Side-chain changes in a minibinder against a Paracoccaceae host attachment protein

The starting design was a 72-residue helical minibinder, modelled with its first two helices lying against a host attachment protein from Paracoccaceae. All structures and rankings here came from prediction, not measurement.

Target sequence: MTTMTRNCWLVVVDGDGAMILENAGTVTAPDLRVIDRIATPGAMGAADRWPAREEASDRARLAETAMVAMLMTRLAFAVRQSRMSRLAIAAPPHLLEAIRTRLDDNLRSRVVIMLPKTLTHHPLEQVVAVINEAMLRAA

Starting binder: SERRRLFRRLLARMKRIYEISPRLSPEQKEGTALFGQILAAAGDPERAARAVRRFDAVADRAEEADERRRRQ

Predicted starting complex, target first:
């Protein structure tokens, strides 16, 4: 079964960070709960300003690299603790590629789908629908 | 370059904080904030150095707490 089951973790990512969710419900009545968050260093509210555009772009890229590294460390730890059996990841394409290059063998074997979409600001019901549809199409 | 070596060193310590600290620990929050301050301090070496020292202190505190837990 390639649907979102118990112990399937969903990770949704954007430039400001990653949100880790677990389905506390059933396949037919899902109930996603946020179980952790990884913040991008220097991710700030609208009040903060970045310096010159090129320097801000470099800092944003480095900060995103750090966020991805912290996320992968957290996910690898969850696998070692047997807390996660399957993993679905949704991220904008450049972050998804950064994640793909950092997957170790244990994590890679648990990934059921990698979706190049930013879902961090969607209602959870829409997130569930998008992920389940993508899983069914891949099956 | 020296900037890339600093980034890699800070990143390795930040990953260590996430590996050994409890979820939502003050070390994770403080370390993430200080890492951001280091990145933002480009062009101000004294500010950057001060933020790096504070970040290293947070990482040291996390490692000391972890070592204490392992001895109990």
């Amino acid at each position: 079964m390639t649907t979102m089951t118990r112990n399937c973790w969903l990770v949704v990512v954007d430039g400001d960070g990653a949100m880790i969710l677990e389905n506390a419900g059933t396949v037919t009545a899902p109930d996603l709960r946020v179980i952790d968050r990884i913040a991008t260093p220097g991710a700030m509210g609208a009040a903060d300003r970045w310096p010159a555009r090129e320097e801000a772009s470099d800092r944003a890229r480095l900060a995103e690299t750090a966020m991805v590294a912290m996320l992968m460390t957290r996910l690898a730890f969850a696998v070692r603790q047997s807390r996660m059996s399957r993993l679905a990841i949704a991220a904008p394409p450049h972050l998804l590629e950064a994640i793909r290059t950092r997957l170790d063998d244990n994590l890679r074997s648990r990934v059921v789908i990698m979706l190049p979409k930013t879902l961090t600001h969607h209602p959870l019901e829409q997130v569930v629908a998008v992920i389940n549809e993508a899983m069914l199409r891949a099956a | 370059s020296e900037r890339r070596r600093l980034f890699r060193r800070l990143l390795a310590r930040m990953k260590r904080i996430y590996e050994i600290s409890p979820r939502l620990s003050p070390e994770q929050k403080e370390g993430t904030a200080l890492f951001g301050q280091i990145l933002a301090a480009a062009g101000d070496p004294e500010r950057a150095a001060r933020a790096v020292r504070r970040f290293d202190a947070v990482a040291d505190r996390a490692e000391e707490a972890d070592e204490r837990r392992r001895r109990q």

On binder helix 1, Phe7, Leu11, Met14, Lys15 and Tyr18 followed a target helix from Leu62 to Met70, while Glu19 paired with target Arg80. The next binder loop placed Arg23 near target Arg74. From helix 2, Thr32, Phe35 and Leu39 covered target Ala39, Pro41, Leu62, Ala63 and Ala66. Each mutant was made from and compared with the reference, the best design so far.

1. Y18L ranked far worse. Tyr18 had rested against target Ile38 and Met70, and with leucine the binder could not be placed reliably. The smaller side chain probably could not fill the space that the ring had occupied.

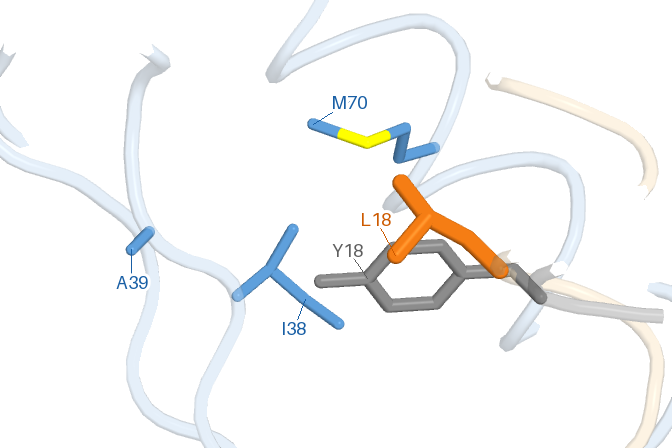
Y18L laid onto the reference pose, with the old side chain gray, the new one orange, and target Ile38, Ala39 and Met70 blue. The close-ups each come from a single predicted structure, whose polar contacts are dashed; the description keeps to bonds found in a majority of the models.

2. L11V also fell far below the reference. Leu11 had covered target Ala66 and Ala69, and the mutant gave no dependable pose. Alanines project very little, so valine, a carbon shorter than leucine and less suited to helices, may have failed to reach them.

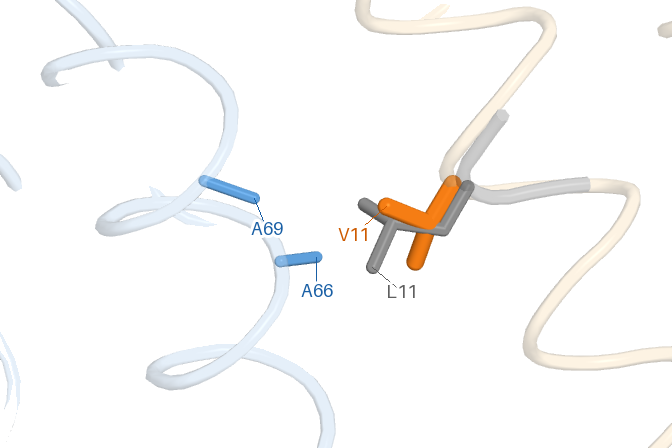
L11V beside target Ala66 and Ala69.

3. With F35L, the ranking was much worse. The helix 2 ring had contacted target Pro41 and Ala66, and without it the binder's placement was uncertain. Leucine is also hydrophobic, which suggests that size or flatness mattered here.

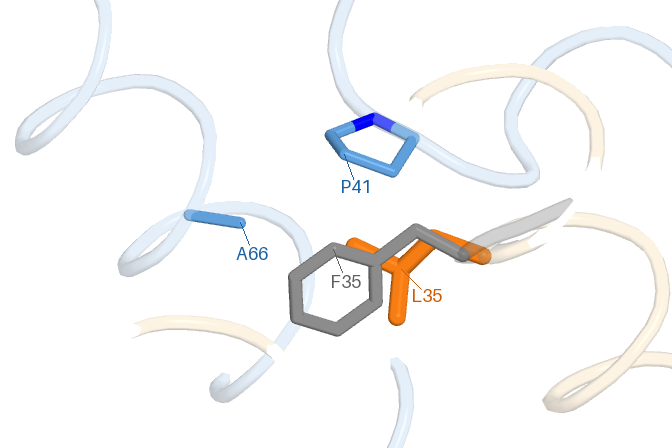
F35L with target Pro41 and Ala66.

4. R23E ranked about the same. Glutamate removed the positive loop charge near target Arg74, touched target Asp36 and formed a salt bridge with target Arg83. Binder Leu24 also met Asp36. Bringing two acids together may have offset any benefit.

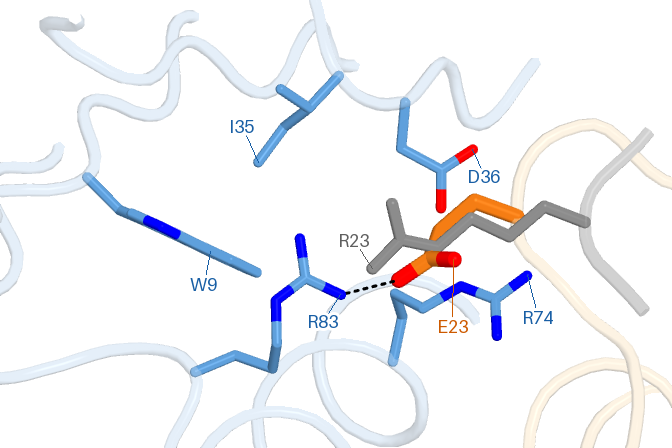
R23E among target Asp36, Arg74 and Arg83.

5. K15M, R23P and D66E together left the ranking essentially unchanged. Met15 kept the contact with target Ala69 and added Thr73, Pro23 lay against target Asp36, and position 66, on binder helix 3, still made no lasting contact. Their individual effects could not be separated.

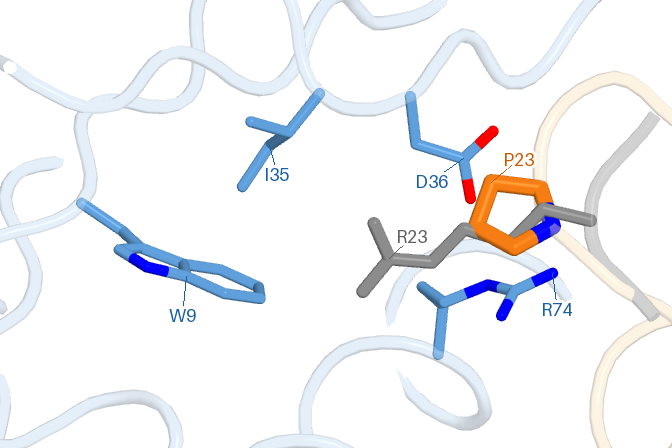
R23P near target Ile35, Asp36 and Arg74.

6. L39M came out level with the reference. On helix 2, methionine retained leucine's contacts with target Leu62 and Ala63 and reached Arg59. Binder Phe7 shifted from target Thr65 to Ala66, and binder Leu24 met target Asp36 and Arg37. Either flexible nonpolar side chain apparently served.

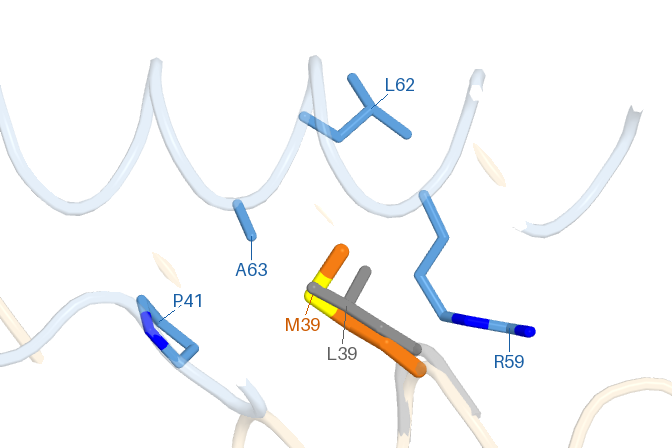
L39M beside target Arg59, Leu62 and Ala63.

7. R3F made no appreciable difference. Early in helix 1, Arg3 had only grazed target Leu62, whereas phenylalanine settled against it. Binder Leu39 lost its own contact with Leu62, so one hydrophobic contact may simply have replaced another.

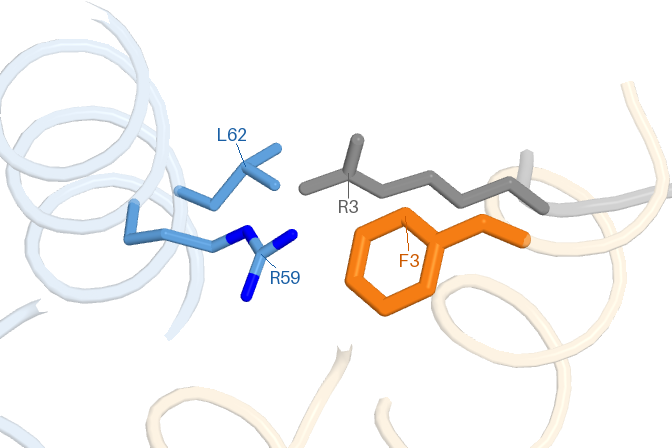
R3F with target Arg59 and Leu62.

8. E19Q ranked alongside the reference. The neutral amide gave up the salt bridge to target Arg80 and leaned on target Thr73 instead. The charge pair therefore seemed dispensable.

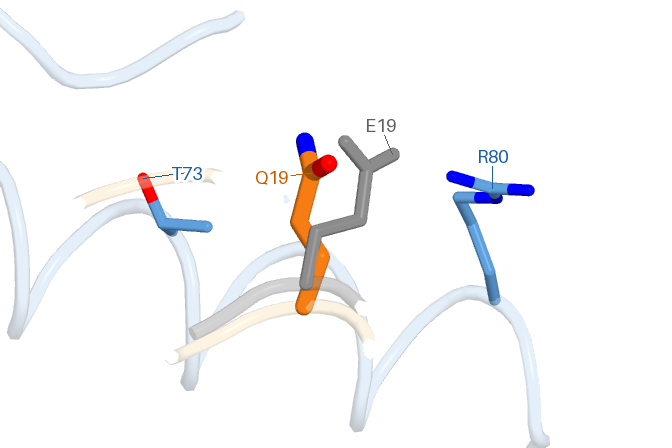
E19Q near target Thr73 and Arg80.

9. R23A ranked better and became the reference. Alanine removed the like charge beside target Arg74 and touched target Asp36. Binder Leu24 met target Arg37, while binder Gln28 gained hydrogen bonds to Asp36 and the Arg37 backbone. Since glutamate had not helped, losing the positive charge seemed insufficient; a small neutral residue may also have let the loop settle.

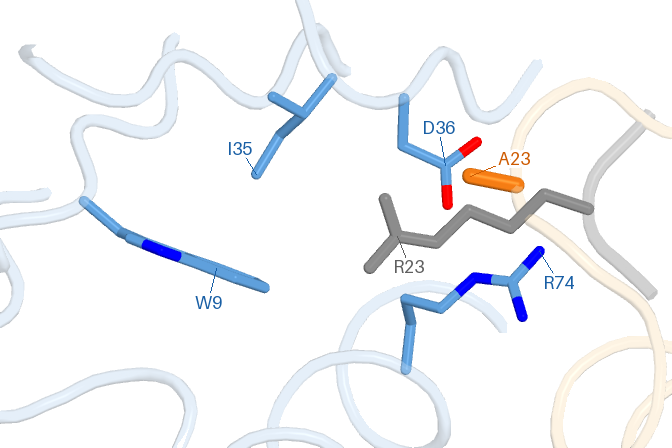
R23A with target Ile35, Asp36 and Arg74.

10. L24Q left the ranking about where it was. Leu24 had rested on target Asp36 and Arg37, and glutamine instead hydrogen-bonded to Asp36 and the Arg37 backbone. Binder Leu39 gained a backbone hydrogen bond to target Arg59, but binder Tyr18 and Ser21 lost theirs to target Arg74. Gains and losses plausibly cancelled.

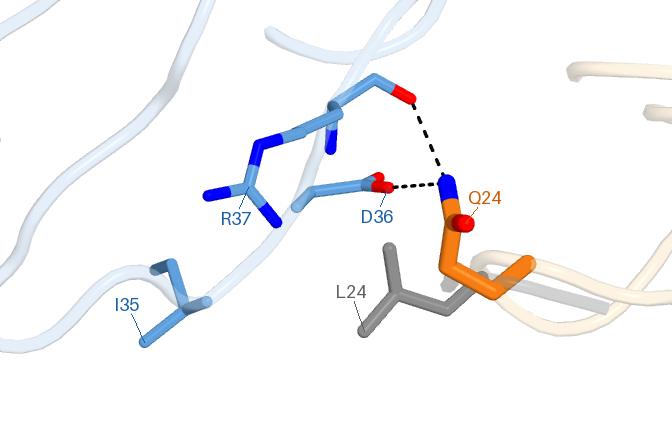
L24Q beside target Ile35, Asp36 and Arg37.

11. Combining M14L, E19D and L24Q gave a better ranking, and all three were carried forward. Leu14 still covered target Met70, while Asp19 kept the salt bridge to target Arg80 and traded target Phe77 for Thr73. Gln24 bonded as in the previous mutant. Because L24Q alone had been neutral, the gain presumably involved one or both helix 1 changes, though neither was isolated.

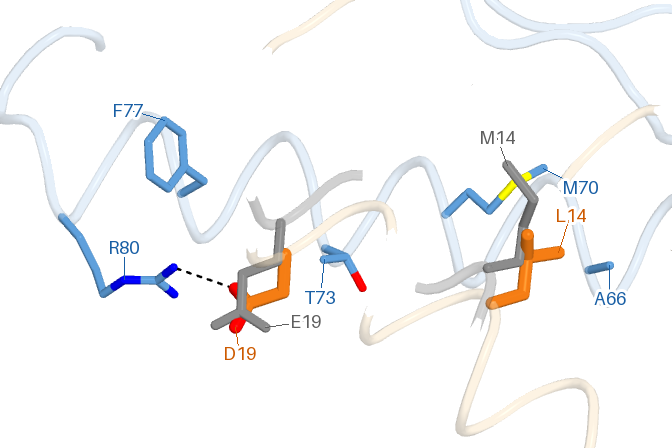
M14L and E19D with target Met70, Thr73, Phe77 and Arg80.

12. Y18R ranked far below the new reference. Tyrosine had still been contacting target Ile38 and Met70, and no trustworthy pose emerged with arginine. Taken with Y18L, this suggested that neither length nor hydrophobicity alone could replace the aromatic side chain.

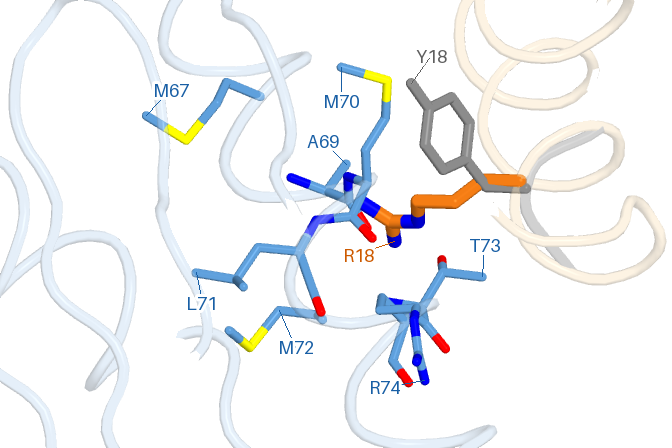
Y18R laid onto the reference pose, near target Met70, Thr73 and Arg74.

13. A23L ranked worse. Alanine had by now only brushed target Asp36, whereas leucine lay against target Arg74. That added contact did not explain the decline, although a bulky side chain may have suited this loop poorly.

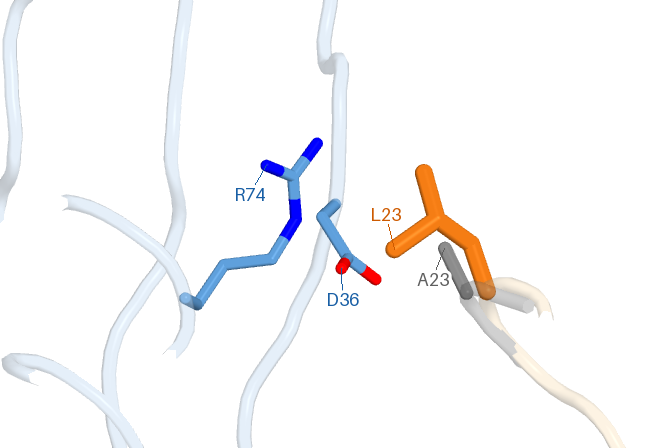
A23L with target Asp36 and Arg74.

14. The mutant carrying Q24K, T32Y and L39R ranked much worse, and its pose was unresolved. In the reference, Gln24 had bonded to target Asp36 and Arg37, Thr32 had touched target Ala39 and Pro41, and Leu39 had covered target Leu62 and Ala63. Crowding by tyrosine or repulsion between the new arginine and target Arg59 was conceivable, but no single change could be blamed.

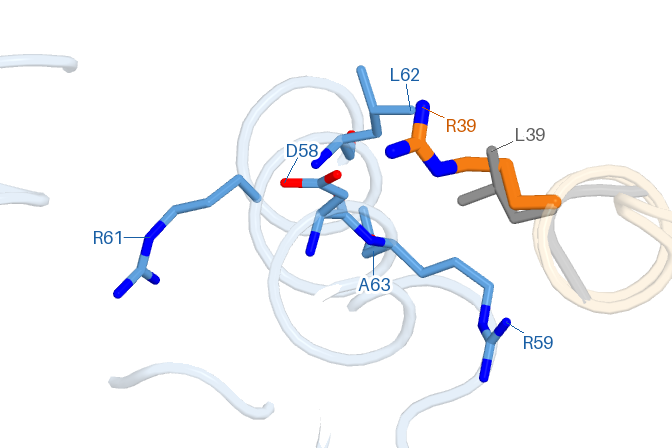
L39R laid onto the reference pose, near target Arg59, Leu62 and Ala63.

15. A23P ranked better and was kept. Where alanine had skimmed target Asp36, proline nestled against target Arg74 and Phe77. Binder Tyr18 reached target Thr73, binder Asp19 added a backbone hydrogen bond to target Arg80, and binder Gln24 moved its hydrogen bonding to the backbone of target Ile35. The compact ring may have steadied the loop. Proline had brought no net gain in mutant 5, so its value probably depended on the accompanying residues.

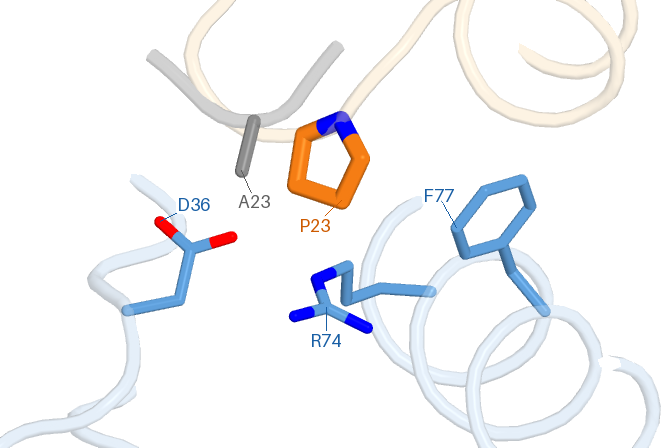
A23P among target Asp36, Arg74 and Phe77.

16. D19A ranked about the same and was not kept. Alanine lost both bonds to target Arg80 and only grazed target Thr73 and Phe77. Binder Pro23 left target Arg74 and Phe77, while binder Gln24 regained its bonds to target Asp36 and Arg37. The loop seemed to have comparable alternative arrangements, and the salt bridge again appeared optional.

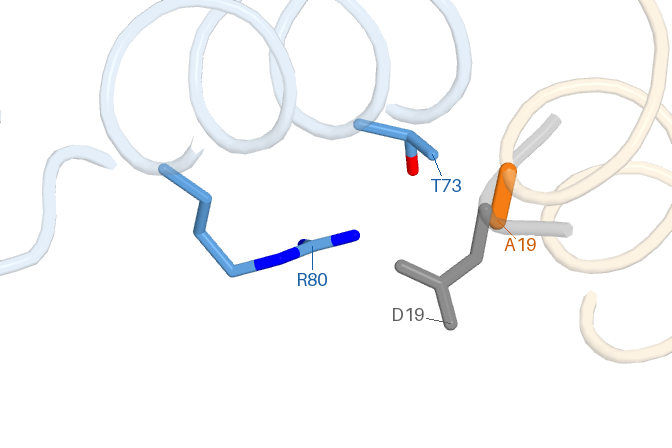
D19A near target Thr73 and Arg80.

The best design overall was mutant 15, which carried M14L, E19D, R23P and L24Q relative to the start. It ranked far better than the starting design, and its interface was predicted with confidence.

Final binder: SERRRLFRRLLARLKRIYDISPPQSPEQKEGTALFGQILAAAGDPERAARAVRRFDAVADRAEEADERRRRQ

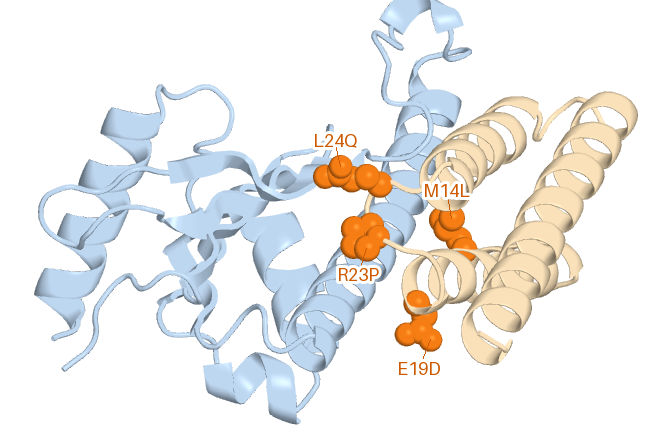
The final complex, with the target pale blue, the binder pale orange and the side chains that differ from the start as orange spheres.

Against this target, the predictions favored a well-fitted hydrophobic core: binder Leu11 reaching target Ala66, Tyr18 on target Met70 and Thr73, and Phe35 against target Pro41 and Ala66. Binder Phe7, Leu14, Lys15 and Thr32 surrounded that core, though their separate contributions were not established. Binder position 39 accepted leucine or methionine over target Leu62 and Ala63.

At the edge, the predictions favored a compact neutral residue at binder position 23, ultimately proline in the company of Leu14, Asp19 and Gln24. A salt bridge to target Arg80 was not required, and extra contacts alone often brought no gain. The changes they disfavored were smaller side chains at binder positions 11, 18 and 35, arginine at 18, leucine at 23, and the combination of Lys24, Tyr32 and Arg39.